# A minibinder against a Eubacteriales recombinase family protein

The starting design was a helical minibinder of 67 residues that could not be placed reliably on its target, a recombinase family protein from Eubacteriales. The structures and effects described here were computed from a structural model and, though plausible, have not been checked by measurement.

Target sequence: MEGQKREWIYCAIDAPEDSGNTLKDQRQQLMDYAEQMGFEIAGSASDTGRQPFWERSGFCEFIESAKNGRTDILLLASLHCIGHTAMQLAQFQAMAGSLGIEVYSPMTGAMQFCQ

Starting binder sequence: SSEEEAEEIDRRDFREMRRMINWFIDNLGVSEKSIRKLRKIIRRFDDLTEESKEELLEHLERRVREQ

The two are predicted to dock like this:
């Protein structure tokens, strides 16, 4: 029997501060979804600001967990948490594929990346 | 002009992709699986000129040899 999937919860906004409680709302939505799906929580992090995802400290914590083989799933509210351009999303797709990470959101479940 | 804007966008995208390649190799390594994915991303990225794609592929191969 396969073990329970382990997930990393990631929240992010483009603004330098969370003045609208958007990170709190994302976190609650993602925690509820993880409970509903029966995922084991491997970790969580959040970021603010507009830097590319590979420069964000919270995202880098996730990367370190995934590199050590302790994470199976990245859970986020939407791909806007990662980036807004086709290039940024393609970069993210290459990263996820290299690490063997599935990406989920509550609205879509497992995300299908380009073929 | 719109030609100058298109060239500016291509060089901006080229520089961002080159930075991504460097970051990827520095942080995720140079496994054959990883390199295949990077080549695929470069080849399929519609917003780059063919010249810029060739420059990026040459850069990728150079970085792989240096590892």
């Amino acid at each position: 029997m396969e073990g329970q999937k382990r997930e990393w919860i990631y929240c992010a906004i483009d603004a330098p501060e969370d003045s609208g409680n958007t990170l709190k709302d994302q976190r609650q939505q993602l925690m509820d979804y993880a409970e509903q799906m029966g995922f084991e929580i491997a970790g969580s992090a959040s970021d603010t600001g507009r830097q590319p995802f590979w420069e964000r400290s919270g995202f880098c914590e996730f990367i370190e967990s995934a590199k050590n083989g302790r994470t199976d799933i990245l859970l986020l509210a939407s791909l806007h948490c990662i980036g807004h351009t086709a290039m940024q999303l393609a970069q993210f797709q290459a990263m996820a594929g290299s690490l063997g990470i599935e990406v989920y959101s509550p609205m879509t479940g497992a995300m299908q990346f380009c073929q | 002009s719109s030609e100058e804007e298109a060239e500016e966008i291509d060089r901006r995208d080229f520089r961002e992709m080159r930075r991504m390649i460097n970051w990827f190799i520095d942080n995720l390594g140079v496994s054959e699986k990883s390199i295949r994915k990077l080549r695929k991303i470069i080849r399929r990225f519609d917003d780059l000129t063919e010249e810029s794609k060739e420059e990026l592929l040459e850069h990728l191969e150079r970085r792989v040899r240096e590892q």

Each step changed the current lead, meaning the best binder up to that point, and was judged against it.

Step 1. With F24→K, S34→L and F45→Y made together, predicted affinity fell. The changes lay in the binder's first helix, its second helix and the loop that follows, respectively. Neither this variant nor the starting design had a dependable position on the target, so contacts could not explain the loss. The starting design remained the current lead.

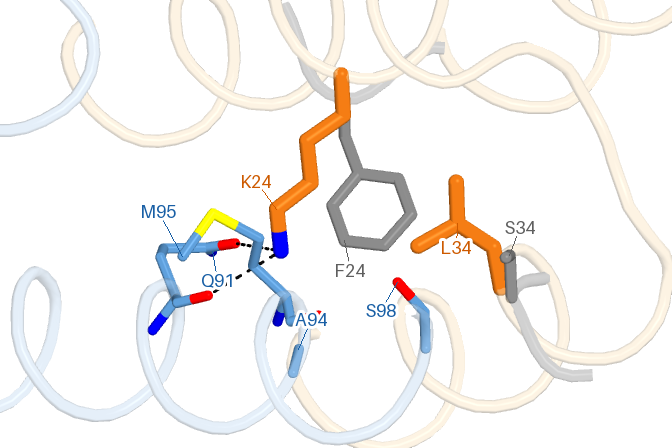
Binder changes F24→K and S34→L, with old side chains in gray, new ones in orange and target residues Q91, A94, M95 and S98 in blue. In every panel, a dashed line is a polar contact in that particular model; the text counts only contacts that most of the models share.

Step 2. E16→L, in the first helix, left predicted binding about the same. Exchanging a negative charge for a branched hydrocarbon did not settle the binder on the target, and the change was dropped.

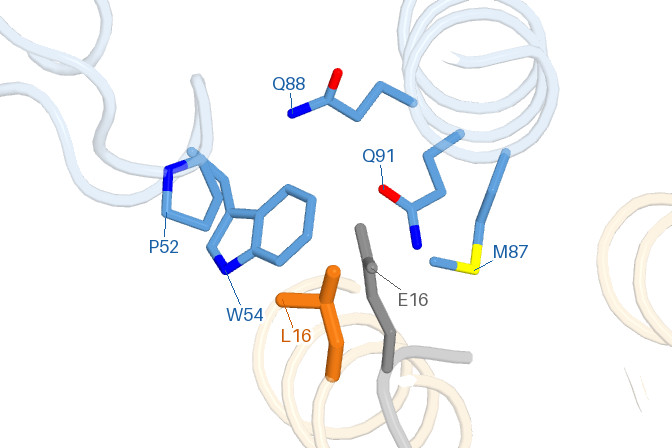
Binder change E16→L with target residues P52, W54, M87, Q88 and Q91.

Step 3. After S34→N in the second helix, predicted affinity held roughly level. Asparagine is somewhat larger than serine but still polar and able to form hydrogen bonds. The binder's placement stayed uncertain, and serine was retained.

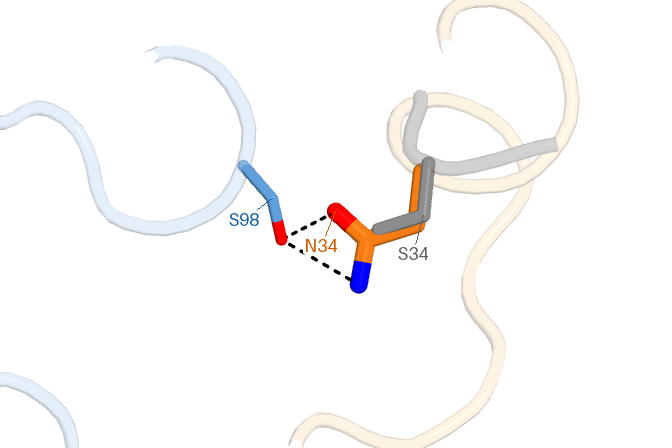
Binder change S34→N beside target S98.

Step 4. K33→Q, one position earlier in that helix, was expected to have little effect on affinity. It removed a positive charge while keeping a long polar side chain. No reliable binding arrangement emerged, so the starting design stayed on.

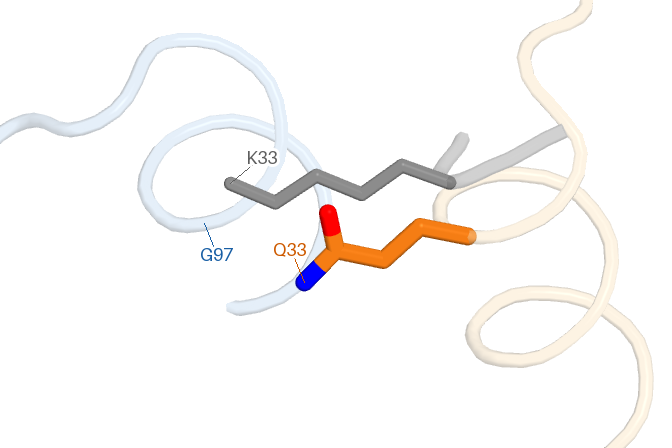
Binder change K33→Q shown with target G97.

Step 5. D13→E, in the first helix, improved predicted binding. Glutamate carries the same charge as aspartate on a side chain one carbon longer, and with it the binder took up a defined position on the target. Yet E13 itself made no consistent contact there. The benefit may have been indirect, perhaps because glutamate suits a helix better than aspartate does. This variant became the current lead.

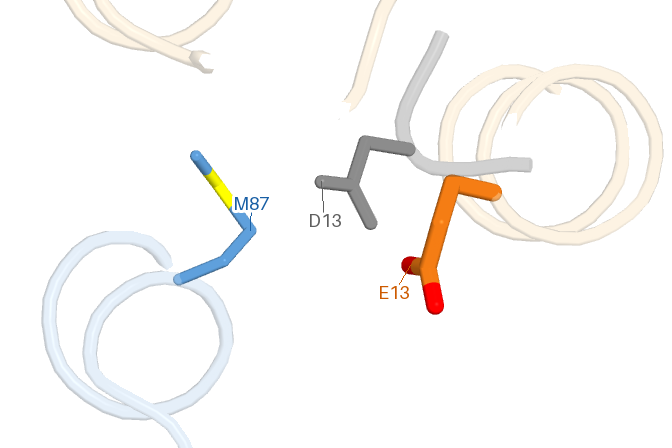
Binder change D13→E shown with target M87.

Step 6. With E16→M, predicted binding was essentially unchanged. The binder's glutamate had rested against target W54, and methionine kept that contact while also reaching target P52. As with leucine in step 2, a more hydrophobic side chain here brought no evident benefit, and E16 stayed.

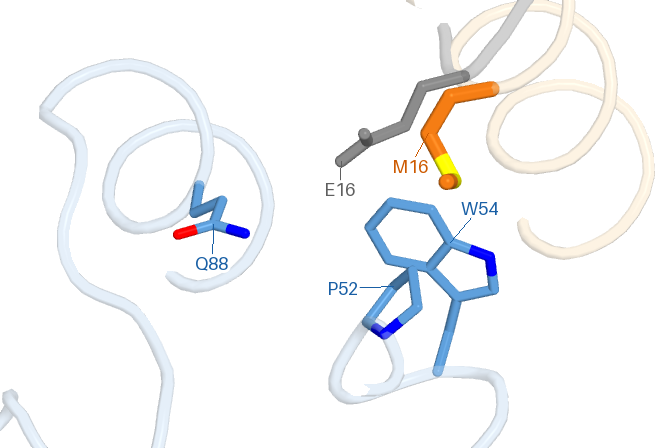
Binder change E16→M with target residues P52, W54 and Q88.

Step 7. S34→H lowered predicted affinity. In the current lead, the binder's serine formed a hydrogen bond to target S98, whereas the histidine variant could no longer be positioned with confidence. The ring may have been too bulky for a spot that suited a small hydroxyl group. The change was discarded.

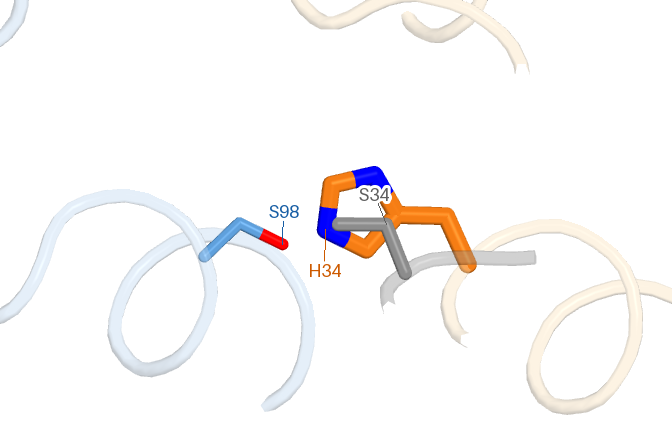
Binder change S34→H beside target S98.

Step 8. When F24→T was made in the first helix, predicted affinity fell sharply. The phenylalanine had lain against target A94, and without it the binder lost its defined placement. An alanine on a helix surface leaves room for a large nonpolar partner, which the short, polar threonine probably could not replace. F24 was kept.

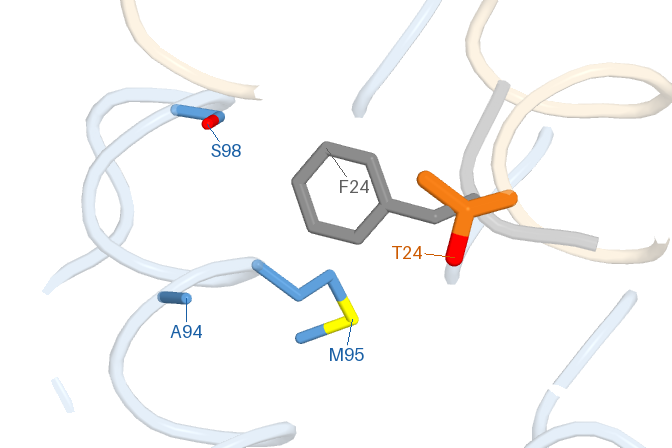
Binder change F24→T with target residues A94, M95 and S98.

Step 9. The combination of R19→Y, K40→H and R44→Q greatly reduced predicted binding. R19, in the binder's first helix, had formed a salt bridge with target E55, while K40 and R44 in its second helix only grazed target Q115. The variant had no dependable placement. Loss of the charge pair was a plausible cause, although this step did not separate the three changes, and none was carried forward.

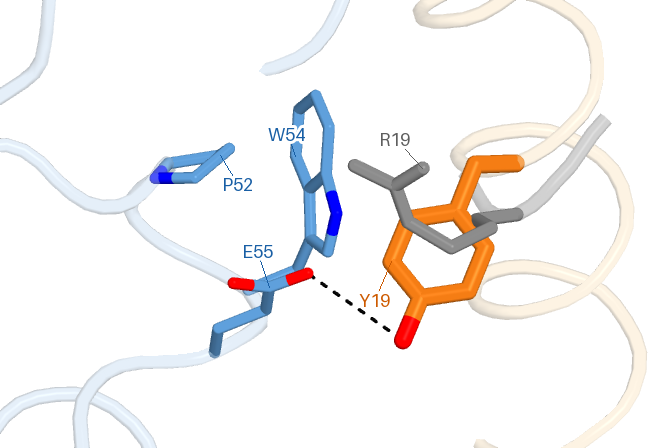
Binder change R19→Y with target residues P52, W54 and E55.

Step 10. F45→T, in the loop after the second helix, raised predicted affinity. Both side chains sat against target M87, so that contact did not require an aromatic ring. The smaller, more polar threonine may have fitted the loop better, though the contacts alone did not show why. It joined E13 in the current lead.

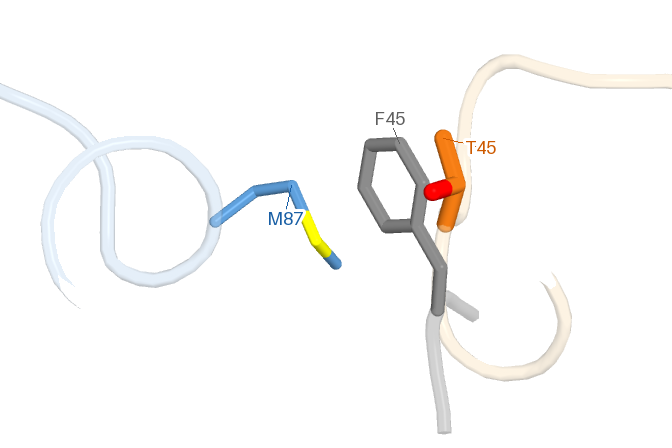
Binder change F45→T beside target M87.

Step 11. M20→F, in the first helix, brought a large rise in predicted affinity. Like the methionine before it, the phenylalanine nestled against target W54 and Q91. Elsewhere, binder M17 gained a contact with target Q91, and binder I41 lost its contact with target M87. Since position 20 kept the same partners, the gain probably came from a better fit, with a rigid aromatic ring matching the tryptophan more closely than a flexible chain had. F20 was carried forward.

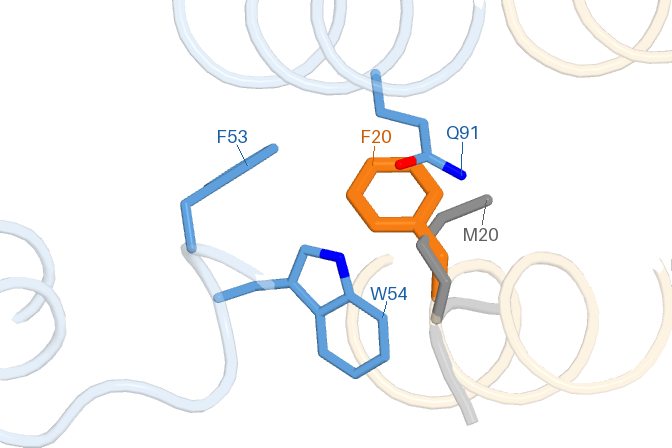
Binder change M20→F with target residues F53, W54 and Q91.

Step 12. S34→Y was expected to reduce affinity. By now the serine only brushed target S98, whereas tyrosine lay against target G97 and S98 and formed a hydrogen bond to the G97 backbone. Binder E13 also reached target M87. These added contacts did not explain the decline, but together with the histidine result it suggested that large rings were a poor fit at position 34. Serine stayed.

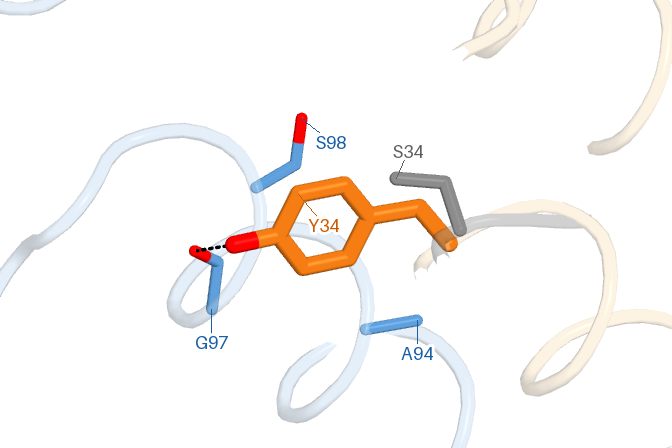
Binder change S34→Y with target residues A94, G97 and S98.

Step 13. With R19→I, N27→D and T45→L combined, predicted binding was reduced. Isoleucine gave up both the arginine's salt bridge to target E55 and its contact with target W54. Further along the first helix, D27 made a backbone hydrogen bond to target K67, which N27 had only skimmed, and L45 met target M87 as threonine had. Binder E13 and E16 gained contact with target M87, while E16 left target P52 and binder K37 left target A94. The missing arginine was a likely contributor, but its effect was not isolated here. The current lead stood.

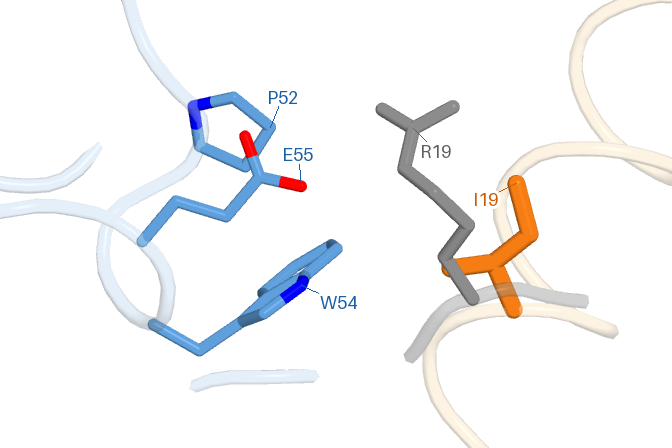
Binder change R19→I with target residues P52, W54 and E55.

Step 14. I41→A, in the second helix, made no clear difference to predicted affinity. Alanine still reached target A90, so the extra bulk of isoleucine appeared dispensable. Binder E13 and E16 came into contact with target M87, and binder S34 formed a hydrogen bond to target S98, all without a net benefit. The current lead kept I41.

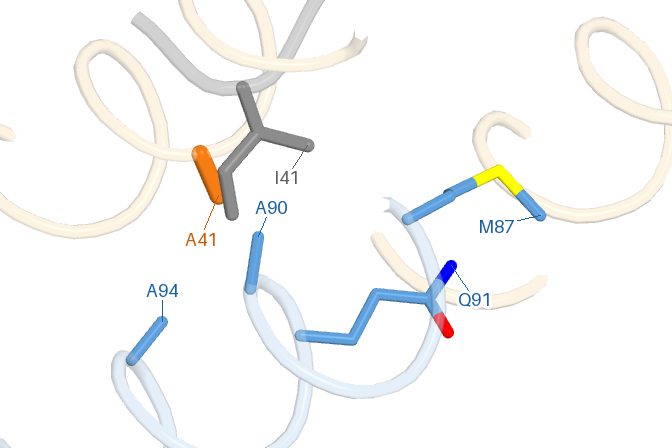
Binder change I41→A with target residues M87, A90, Q91 and A94.

Step 15. E16→R, W23→R and F24→D, all in the first helix, sent predicted affinity down steeply. In the current lead, E16 touched target P52 and formed a hydrogen bond to target Q88, W23 lay against target W54, I63 and M95, and F24 covered target A94 and S98. The variant could not be placed reliably. Putting charges where two aromatic rings had met a largely nonpolar surface was probably costly, though the charge reversal at position 16 may also have contributed. All three changes were dropped.

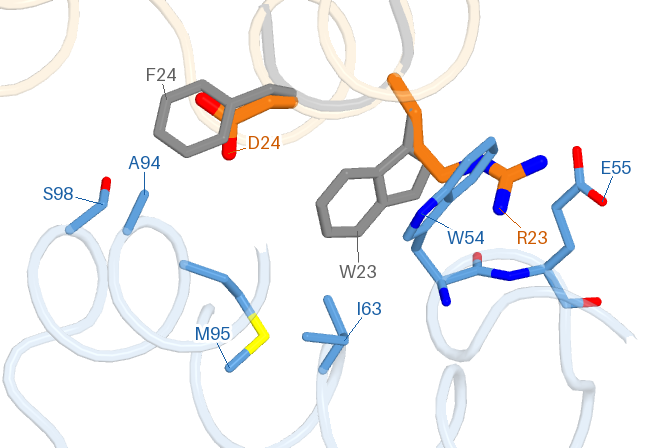
Binder changes W23→R and F24→D, overlaid on the earlier design's pose, with target residues W54, E55, I63, A94, M95 and S98.

Step 16. Made on its own, R19→I reduced predicted binding. Arginine had lain along target W54 and paired with target E55, while isoleucine made only glancing contact with either. Binder F20 picked up target F53, and binder E16 lost target P52. The result suggested that position 19 benefited from both the reach and the positive charge of arginine, consistent with steps 9 and 13. R19 was retained.

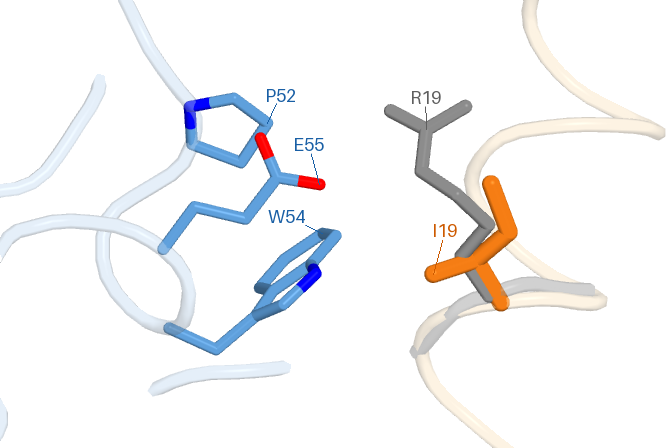
Binder change R19→I near target residues P52, W54 and E55.

Step 17. Following W23→Y, predicted affinity was about level. Tyrosine met the same target residues as tryptophan, namely W54, I63 and M95, and binder L28 gained a backbone hydrogen bond to target S98. Either aromatic side chain seemed able to cover this patch, and the current lead kept W23.

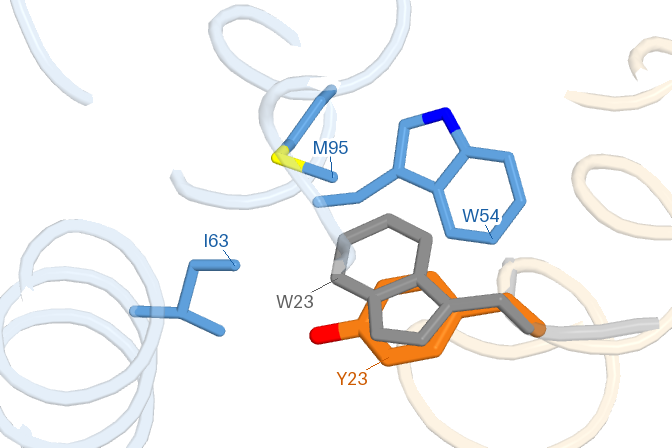
Binder change W23→Y with target residues W54, I63 and M95.

Step 18. Together, E3→P, I41→A and D46→P were expected to enhance affinity. Position 3, at the start of the first helix, had no lasting contact with the target before or after, and A41 kept the contact with target A90. In the loop, P46 settled against target A86, where aspartate had found no steady partner. Binder E13 and E16 again met target M87 and binder S34 bonded to target S98, while binder W23 lost target M95. Because I41→A alone had been neutral, the gain probably involved one or both prolines, through the new contact or a stiffer backbone. All three changes entered the current lead.

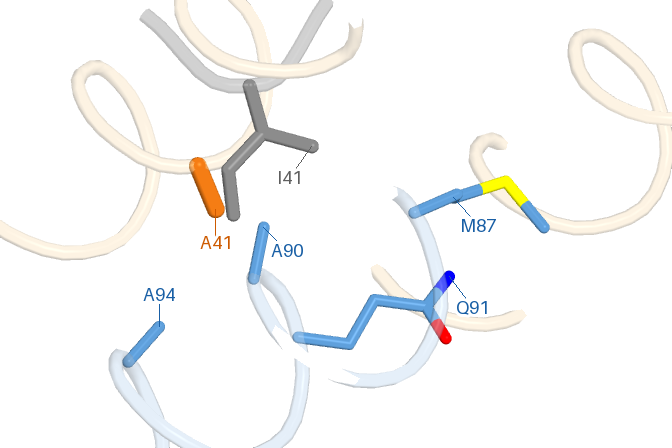
Binder change I41→A near target residues M87, A90, Q91 and A94.

Step 19. With E16→N, R44→G and T45→N, predicted affinity fell. N16 kept the contact with target M87 and added one with target W54, along with a hydrogen bond to target Q91. G44 lost the arginine's faint contact with target Q93 and C114, and N45 stayed against target M87. Elsewhere, binder R19 came away from target W54, binder S34 lost its hydrogen bond to target S98, and binder K37 left target G97. Glycine may have loosened the end of the second helix, but no single change could be blamed, and the set was discarded.

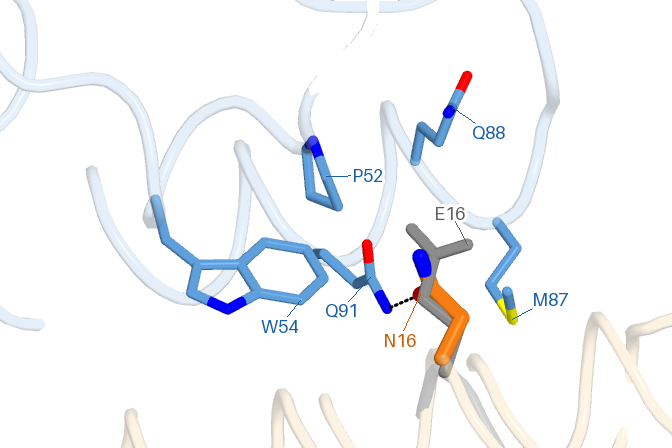
Binder change E16→N with target residues P52, W54, M87, Q88 and Q91.

The best design overall came from step 18 and carried E3→P, D13→E, M20→F, I41→A, F45→T and D46→P. Its predicted binding was far better than that of the starting design, and its interface was modelled with confidence.

Final binder sequence: SSPEEAEEIDRREFREMRRFINWFIDNLGVSEKSIRKLRKAIRRTPDLTEESKEELLEHLERRVREQ

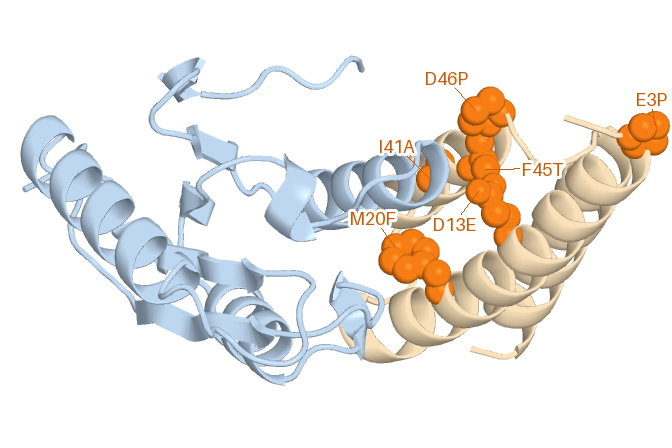
The whole final complex, with the target in pale blue, the binder in pale orange and side chains that differ from the start as orange spheres.

Against this target, the predictions favored an aromatic face on the binder's first helix. Phenylalanine at position 20, against target W54 and Q91, was much preferred to methionine. Position 23 accepted tryptophan or tyrosine against target W54 and I63, and position 24 favored phenylalanine over threonine beside target A94 and S98. Next to these rings, arginine was preferred at position 19, where it could lie along target W54 and pair with target E55. Binder M17 and L28 extended this face, the former onto target M87 and Q91 and the latter onto target K67, M95 and L99, though neither was varied.

On the second helix and the loop, the predictions favored or tolerated compact side chains: serine at 34 for a hydrogen bond to target S98, alanine or isoleucine at 41 against target A90, and threonine at 45 against target M87. Proline at 46 reached target A86, although it was tested only alongside other changes. Back on the first helix, glutamate was preferred to aspartate at 13, and neither leucine nor methionine improved on glutamate at 16.

The predictions argued against replacing the aromatic face with small polar or charged residues, giving up the arginine at 19, and placing a bulky ring at 34, even one that added contacts.